# Nanobody variants against a HicB family antitoxin

The target was a toxin-antitoxin system HicB family antitoxin from Pseudomonadaceae.

Target sequence: MSRRALASVASDQEVAVPYQVSLSPEVAEAVRTSIDHSKQSWPEWVDLAISRLMRESKEERENLLADPKPGSRSGKQTLSFRIYPSTLQQIRQLAKENRSNMHTVLSHAFFMHALSTDLSA

Starting nanobody, numbered sequentially along the chain: QVQLVESGGGLVQAGGSLRLSCAASGRISGIFFRGWFRQAQGKEREFVATILWSSGGTYYTNSVKGRFTISRDDATNTVYLQMNSLKPEDTAIYYCAARVSVPSPGGTSSEVKRYWGQGTQVTVSS

In silico complex, binder last:
Amino acid sequence: MSRRALASVASDQEVAVPYQVSLSPEVAEAVRTSIDHSKQSWPEWVDLAISRLMRESKEERENLLADPKPGSRSGKQTLSFRIYPSTLQQIRQLAKENRSNMHTVLSHAFFMHALSTDLSA
Amino acid sequence: QVQLVESGGGLVQAGGSLRLSCAASGRISGIFFRGWFRQAQGKEREFVATILWSSGGTYYTNSVKGRFTISRDDATNTVYLQMNSLKPEDTAIYYCAARVSVPSPGGTSSEVKRYWGQGTQVTVSS
Repeated sequence: MSRRALASVASDQEVAVPYQVSLSPEVAEAVRTSIDHSKQSWPEWVDLAISRLMRESKEERENLLADPKPGSRSGKQTLSFRIYPSTLQQIRQLAKENRSNMHTVLSHAFFMHALSTDLSA
Repeated sequence: QVQLVESGGGLVQAGGSLRLSCAASGRISGIFFRGWFRQAQGKEREFVATILWSSGGTYYTNSVKGRFTISRDDATNTVYLQMNSLKPEDTAIYYCAARVSVPSPGGTSSEVKRYWGQGTQVTVSS
């Protein structure tokens, strides 16, 4: 049973933990708007963002995550949220598998998910 | 009120190039990002390319990466999409979009709003 399916069943749910990431102001604004409109909790929103990235093929994920982002210090706004430990582990795995890093995985996944939910409106 | 106007669409053979333009007008107090989206007949609108205004970072959907380039000209308040090596699957209506701050009524604050252009048709023949 997936973690998303667990949200629909009264079973044991992971206890979300604090996490933070520094994002450019543009990305942070898009993310905040998306979660506000979605009515989802932070752990659910983040899990969906990673799941969207996981739907790309392995080769496509590698290409996306290798794409240069504004430097590692381009983030100007800290976004604090809660995240499921299993989601956090998926992010670590994605970073390792794609010769990338946590910041790049989060920035790409967050922005792409925020864009897609914004467009559905 | 902000208006976005696209131009540069048309019919082109596979392998060809087009350059789309999106001019913005109106009162804007800040820009978060501007970009391009497209919608093929019978499909959902999809993200194509965006440029973050403050950082200058760019993002592309996988199918266009390496072929399309987004750029900006601040003097003319215009964003471009250079489309090279076009394929029939690039056929769509292309929309420019902007996420910007505009002055709220009364002028004491600003609001973040999303604007769309009317769209420009791009058709790539095989």

All structures and binding outcomes here were computed, not measured.

## F32→H/F33→W/Y59→T/R114→S

With F32→H/F33→W/Y59→T/R114→S, the nanobody was expected to be a much weaker binder than the starting design, which remained the incumbent. In CDR1, F32 had rested against target E26 and E29, and F33 against target F111 and L115. Y59 in CDR2 had contacted target H108 and F111, while R114 in CDR3 had formed a salt bridge with target D118. The variant could not be placed reliably, and no single mutation could be blamed.

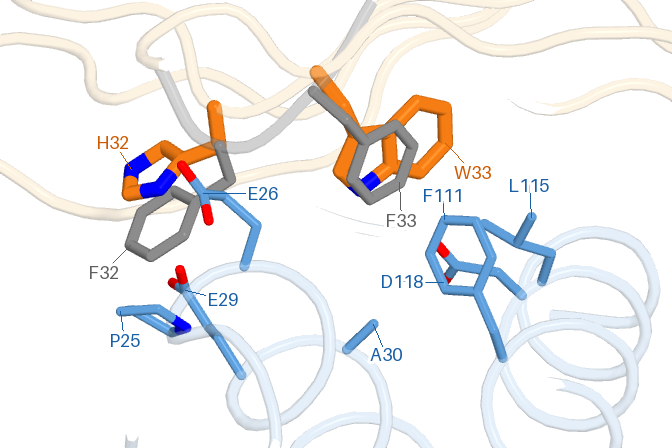
F33→W and F32→H near target E26, E29, F111 and L115, with old side chains gray, new ones orange and target residues blue. The close-ups each come from a single predicted structure, whose polar contacts are dashed; only those that persist from model to model count as bonds in the text.

## F32→P/F33→L/S55→K/G57→S

F32→P/F33→L/S55→K/G57→S was expected to give a weaker binder. It removed both CDR1 rings from the interface and altered CDR2, where S55 had only grazed target E26 and P70 and G57 had made no lasting contact. Lost aromatic packing was a plausible cause, but the modelled complex was too uncertain to tell.

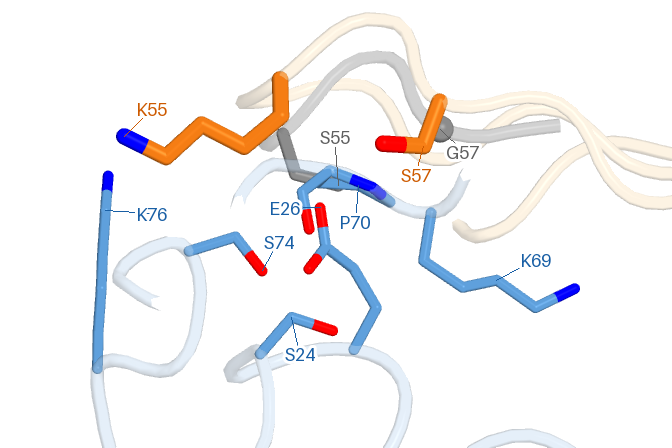
S55→K and G57→S, overlaid on the incumbent's pose near target E26, K69, P70 and S74.

## R114→N

The single CDR3 mutation R114→N was expected to make a stronger binder and became the incumbent. Arginine's salt bridge and hydrogen bond to target D118 gave way to asparagine packing against target L119. Binder F33 also reached L119, while binder T50 lost target F111. A shorter, neutral side chain seemed to suit this target loop better than the charge pair did.

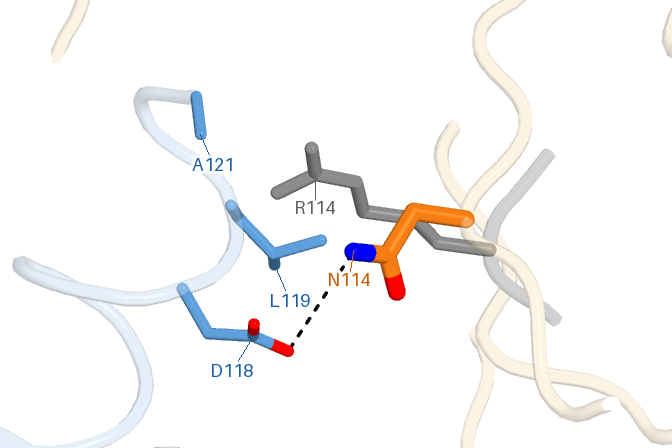
R114→N beside target D118, L119 and A121.

## F32→L/L52→F/W53→S/N114→F

A much weaker binder was expected from F32→L/L52→F/W53→S/N114→F. Binder F32, L52 and the backbone of W53 had all met target E26, while N114 had lain against target L119. Reshaping so much around E26 may have spoiled the fit, though no dependable pose emerged to show it.

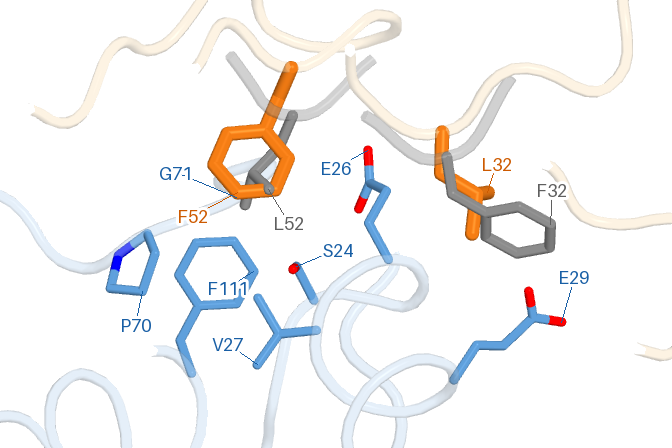
L52→F and F32→L near target E26, E29, P70 and F111.

## L52→M/S54→R

The CDR2 variant L52→M/S54→R was expected to be a far weaker binder than the incumbent. L52 had sat against target E26 and F111, and S54 had hydrogen-bonded to E26. Arginine could in principle pair with that glutamate, but the variant, with its longer and more flexible side chains, had no credible placement.

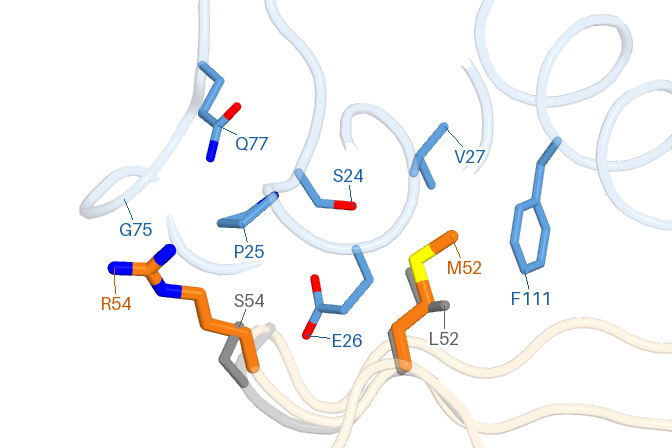
L52→M/S54→R, superimposed on the incumbent's pose near target E26, V27 and F111.

## L52→F

On its own, L52→F was expected to yield a much weaker binder. Leucine's contacts with target E26 and F111 were replaced by an unresolved interface, suggesting that the larger, rigid ring was not accommodated in this version of the nanobody.

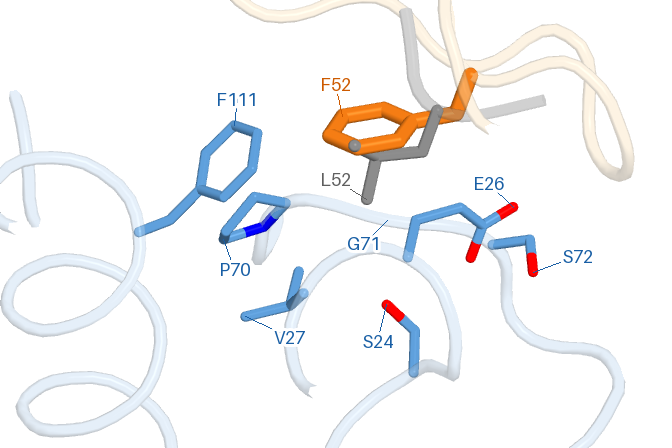
L52→F among target E26, V27, P70 and F111.

## N114→K

N114→K was expected to be a weaker binder. Lysine lay against target D118 instead of L119, binder F33 lost L119 too, and binder R99 lost its hydrogen bond to target T33. As with the original arginine, a long positive side chain appeared to favor the aspartate at the expense of the leucine.

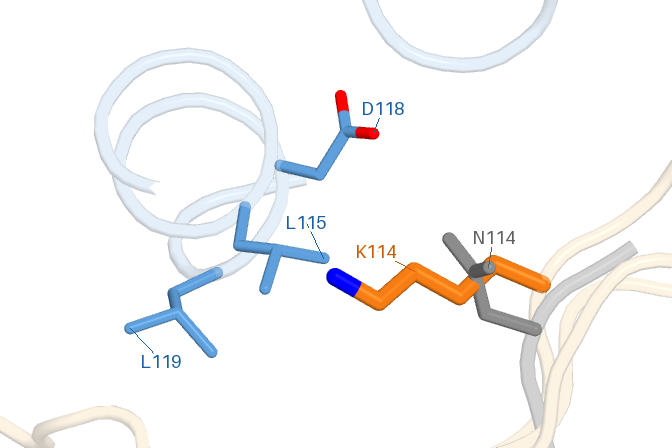
N114→K beside target L115, D118 and L119.

## R99→F/V112→S

The CDR3 pair R99→F/V112→S was expected to produce a stronger binder, and both mutations joined N114 in the incumbent. R99 had formed salt bridges with target E29 and D118 and a hydrogen bond to T33. Phenylalanine instead covered the target helix at E29, A30 and T33 and reached L119. S112 hydrogen-bonded to target E29, which valine had only brushed.

Elsewhere, binder F37 shifted from target L119 to L115, binder T50 regained target F111, and binder L52 reached target P70. The ring may have improved packing while serine supplied a polar partner for E29, but neither mutation was tested alone.

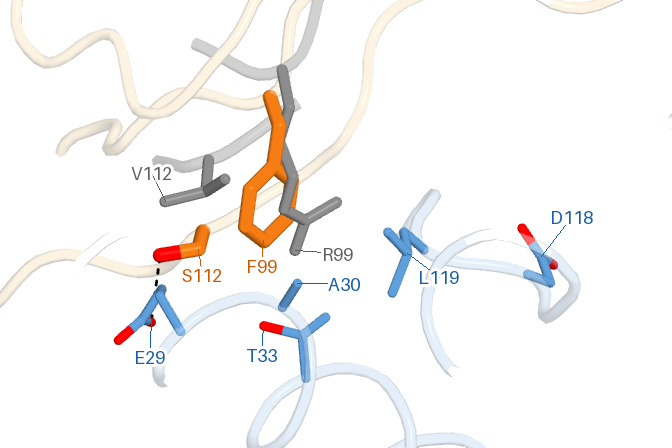
R99→F/V112→S near target E29, A30, T33 and L119.

## Y59→F

With Y59→F in CDR2, the design was expected to be a weaker binder. Tyrosine had nestled against target P70, H108, F111 and M112 and hydrogen-bonded to H108. Phenylalanine touched only target K69 and P70. Since the two residues differ by just a hydroxyl, that group probably held the ring against the target helix.

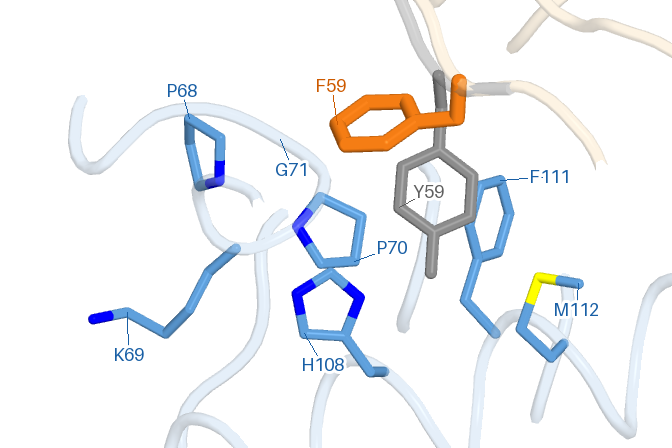
Y59→F near target K69, P70, H108, F111 and M112.

## L52→Y/S54→H

L52→Y/S54→H was expected to result in a much weaker binder. L52 had contacted target E26, P70 and F111, and the S54 backbone had hydrogen-bonded to E26. Two added rings may have crowded CDR2, although the pose was too uncertain to confirm this.

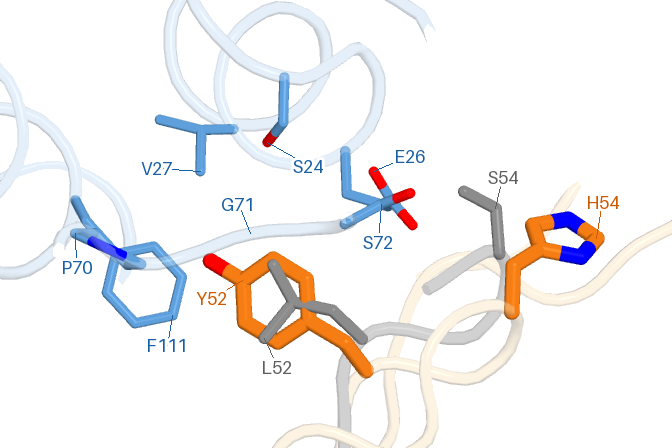
L52→Y/S54→H near target E26, P70, S72 and F111.

## K113→L

The expectation for K113→L in CDR3 was a far weaker binder. Lysine had scarcely reached target L119 and A121, and leucine made no consistent contact, so direct interactions did not explain the result. The effect may have been indirect: binder S101 and S110 gained hydrogen bonds to target E29, while binder F33 lost target F111 and the N114 backbone lost its bond to target S120.

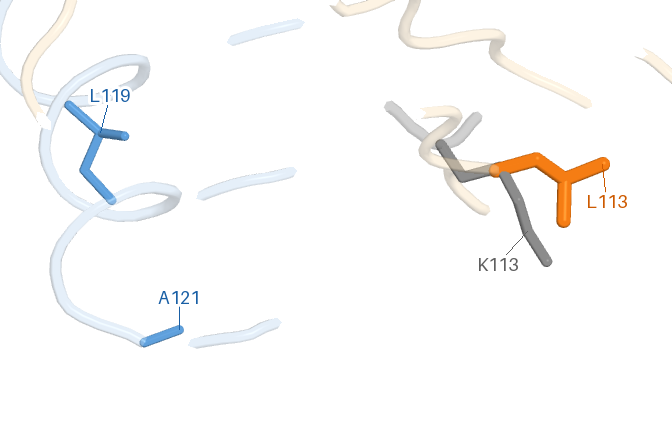
K113→L beside target L119 and A121.

## L52→F/S55→D/T108→S/N114→F

The variant L52→F/S55→D/T108→S/N114→F was expected to be a stronger binder and took over as the incumbent. F52 kept leucine's contacts and added target V27 and G71. D55 exchanged serine's contact with target S74 for S72 and hydrogen-bonded to the backbone of target R73, a natural role for a carboxylate. Binder S54 gained a bond to target S72, and binder F33 reached target A30.

In CDR3, F114 lay against target L119 and S120 without N114's backbone hydrogen bonds, and binder position 108 had no stable contact before or after. F52 had fared badly earlier, so its fit apparently depended on the accompanying mutations, the inherited R99→F/V112→S, or both.

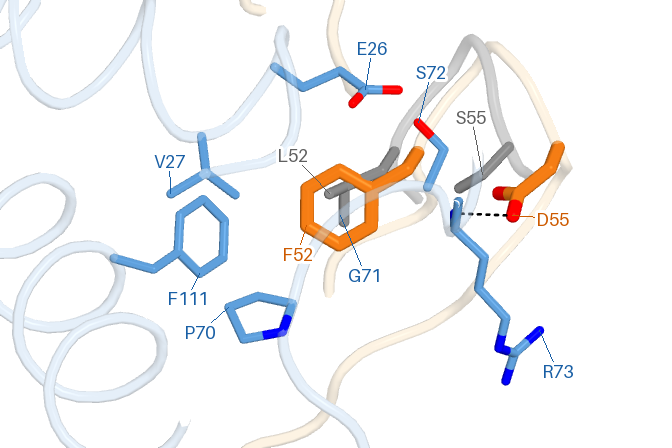
L52→F and S55→D near target V27, P70, G71, S72 and R73.

## F32→Y/D55→N/Y59→D/F99→Y

Together, F32→Y/D55→N/Y59→D/F99→Y were expected to make a much weaker binder. They added hydroxyls to the rings facing target E29, neutralized the aspartate beside target R73, and removed the tyrosine against target H108. Y59→D was a reasonable suspect given the Y59→F result, but there was no trustworthy pose to inspect.

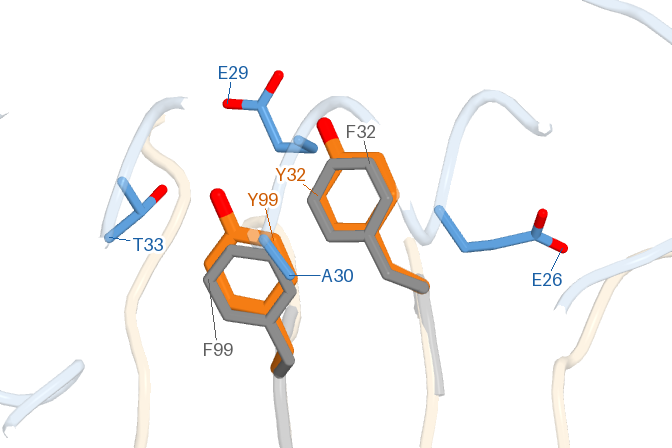
F99→Y and F32→Y, overlaid on the incumbent's pose near target E26, E29, A30 and T33.

## F52→L

The reversion F52→L was expected to be a far weaker binder. Leucine retained target E26 and F111 but gave up V27, P70 and G71, and binder S54 and D55 both lost interactions with target S72. This isolated the value of F52 in the incumbent, where its ring seemed to bridge the target's helices and the neighboring loop.

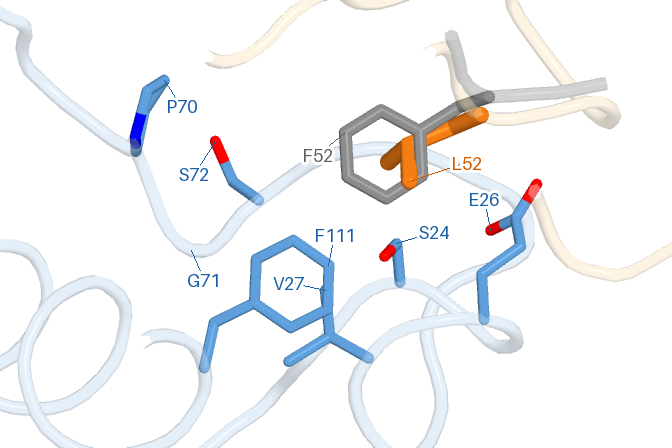
F52→L among target E26, V27, P70, G71 and F111.

## F114→L

F114→L was expected to be about as strong a binder as the incumbent, which was retained. Leucine kept the packing against target L119 and added a backbone hydrogen bond to it, but lost target S120, while binder F33 lost target A30. An aromatic ring therefore seemed unnecessary here.

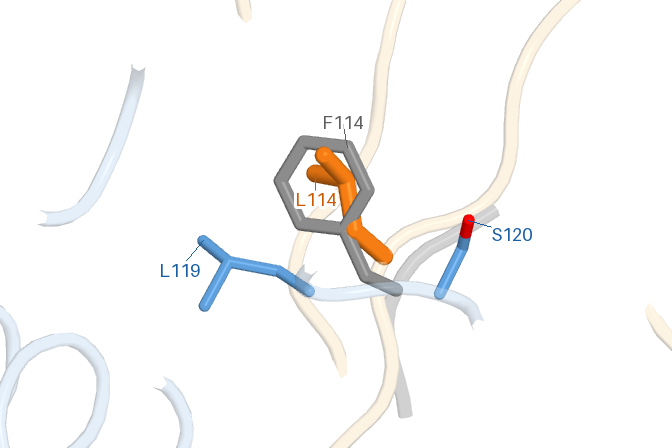
F114→L beside target L119 and S120.

## S54→Y

Neither a stronger nor a weaker binder was expected from S54→Y, and serine stayed. Its hydrogen bonds to target E26 and S72 were traded for packing against target P25 and E26 and a backbone bond to E26. The gains and losses apparently balanced.

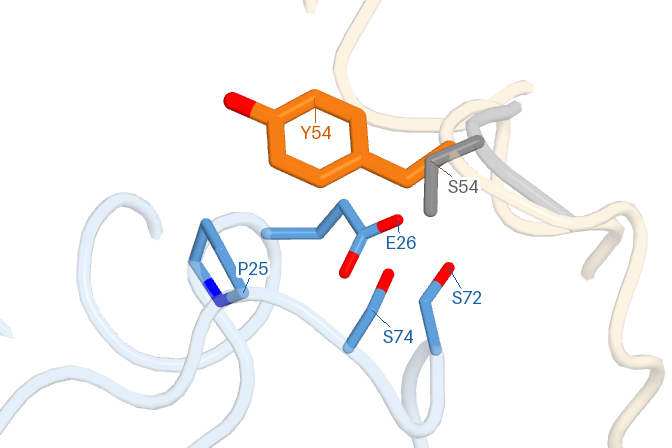
S54→Y near target P25, E26, S72 and S74.

## Y59→I/F99→Y

Y59→I/F99→Y was expected to be a weaker binder than the incumbent. Isoleucine kept target P70 and F111 but lost H108 and M112. Y99 preserved the ring's packing and added hydrogen bonds to target E29, A30 and T33, while binder S54 and N62 lost bonds to target E26 and E60, respectively. Losing Y59 was the likelier cause, though the two mutations were not separated.

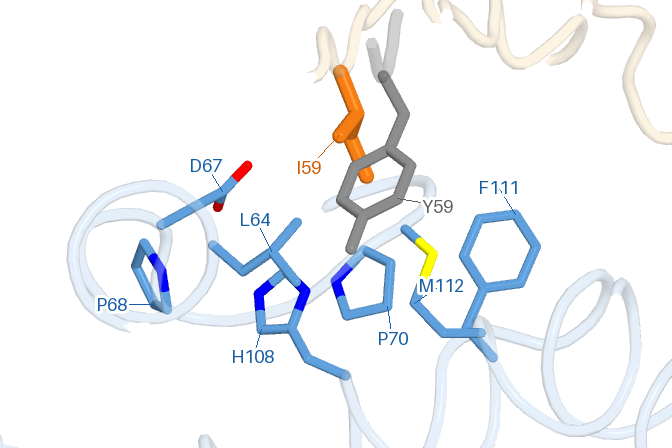
Y59→I near target P70, H108, F111 and M112.

## The final design and what the target favored

The best design carried L52→F/S55→D/R99→F/T108→S/V112→S/R114→F and was expected to be a much stronger binder than the start.

Final sequence: QVQLVESGGGLVQAGGSLRLSCAASGRISGIFFRGWFRQAQGKEREFVATIFWSDGGTYYTNSVKGRFTISRDDATNTVYLQMNSLKPEDTAIYYCAAFVSVPSPGGSSSESKFYWGQGTQVTVSS

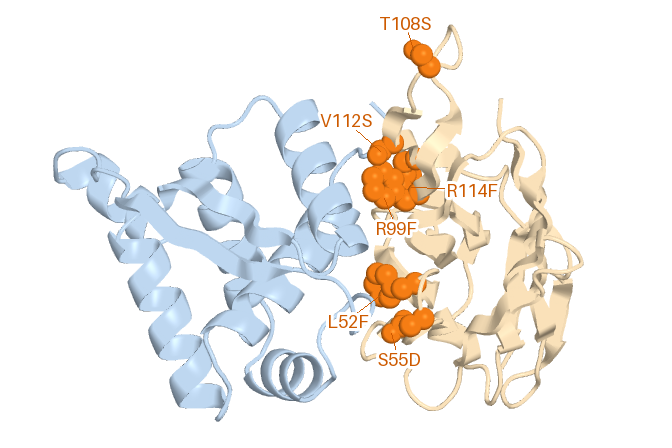
The final complex, with the target pale blue, the binder pale orange and side chains that differ from the start as orange spheres.

The predictions favored an aromatic core with polar edges. Binder F33 and framework F37 and F47 covered the target's hydrophobic F111, M112 and L115 patch, while binder F32 and F99 lay along the target helix from E26 to T33. Binder position 59 favored tyrosine, whose hydroxyl could reach target H108. Position 52 favored phenylalanine, but only in the later background. At the edges, binder S112 hydrogen-bonded to target E29, binder D55 to target R73, and framework N62 and K65 to target E60 and N63. Binder position 54 accepted serine or tyrosine, and position 114 suited a neutral residue against target L119, with phenylalanine and leucine comparable.

The predictions disfavored a positive charge at binder position 114, replacing Y59, and leucine in place of K113, despite that lysine's minimal contact. Every variant altering F32 or F33 also fared worse, though always alongside other mutations.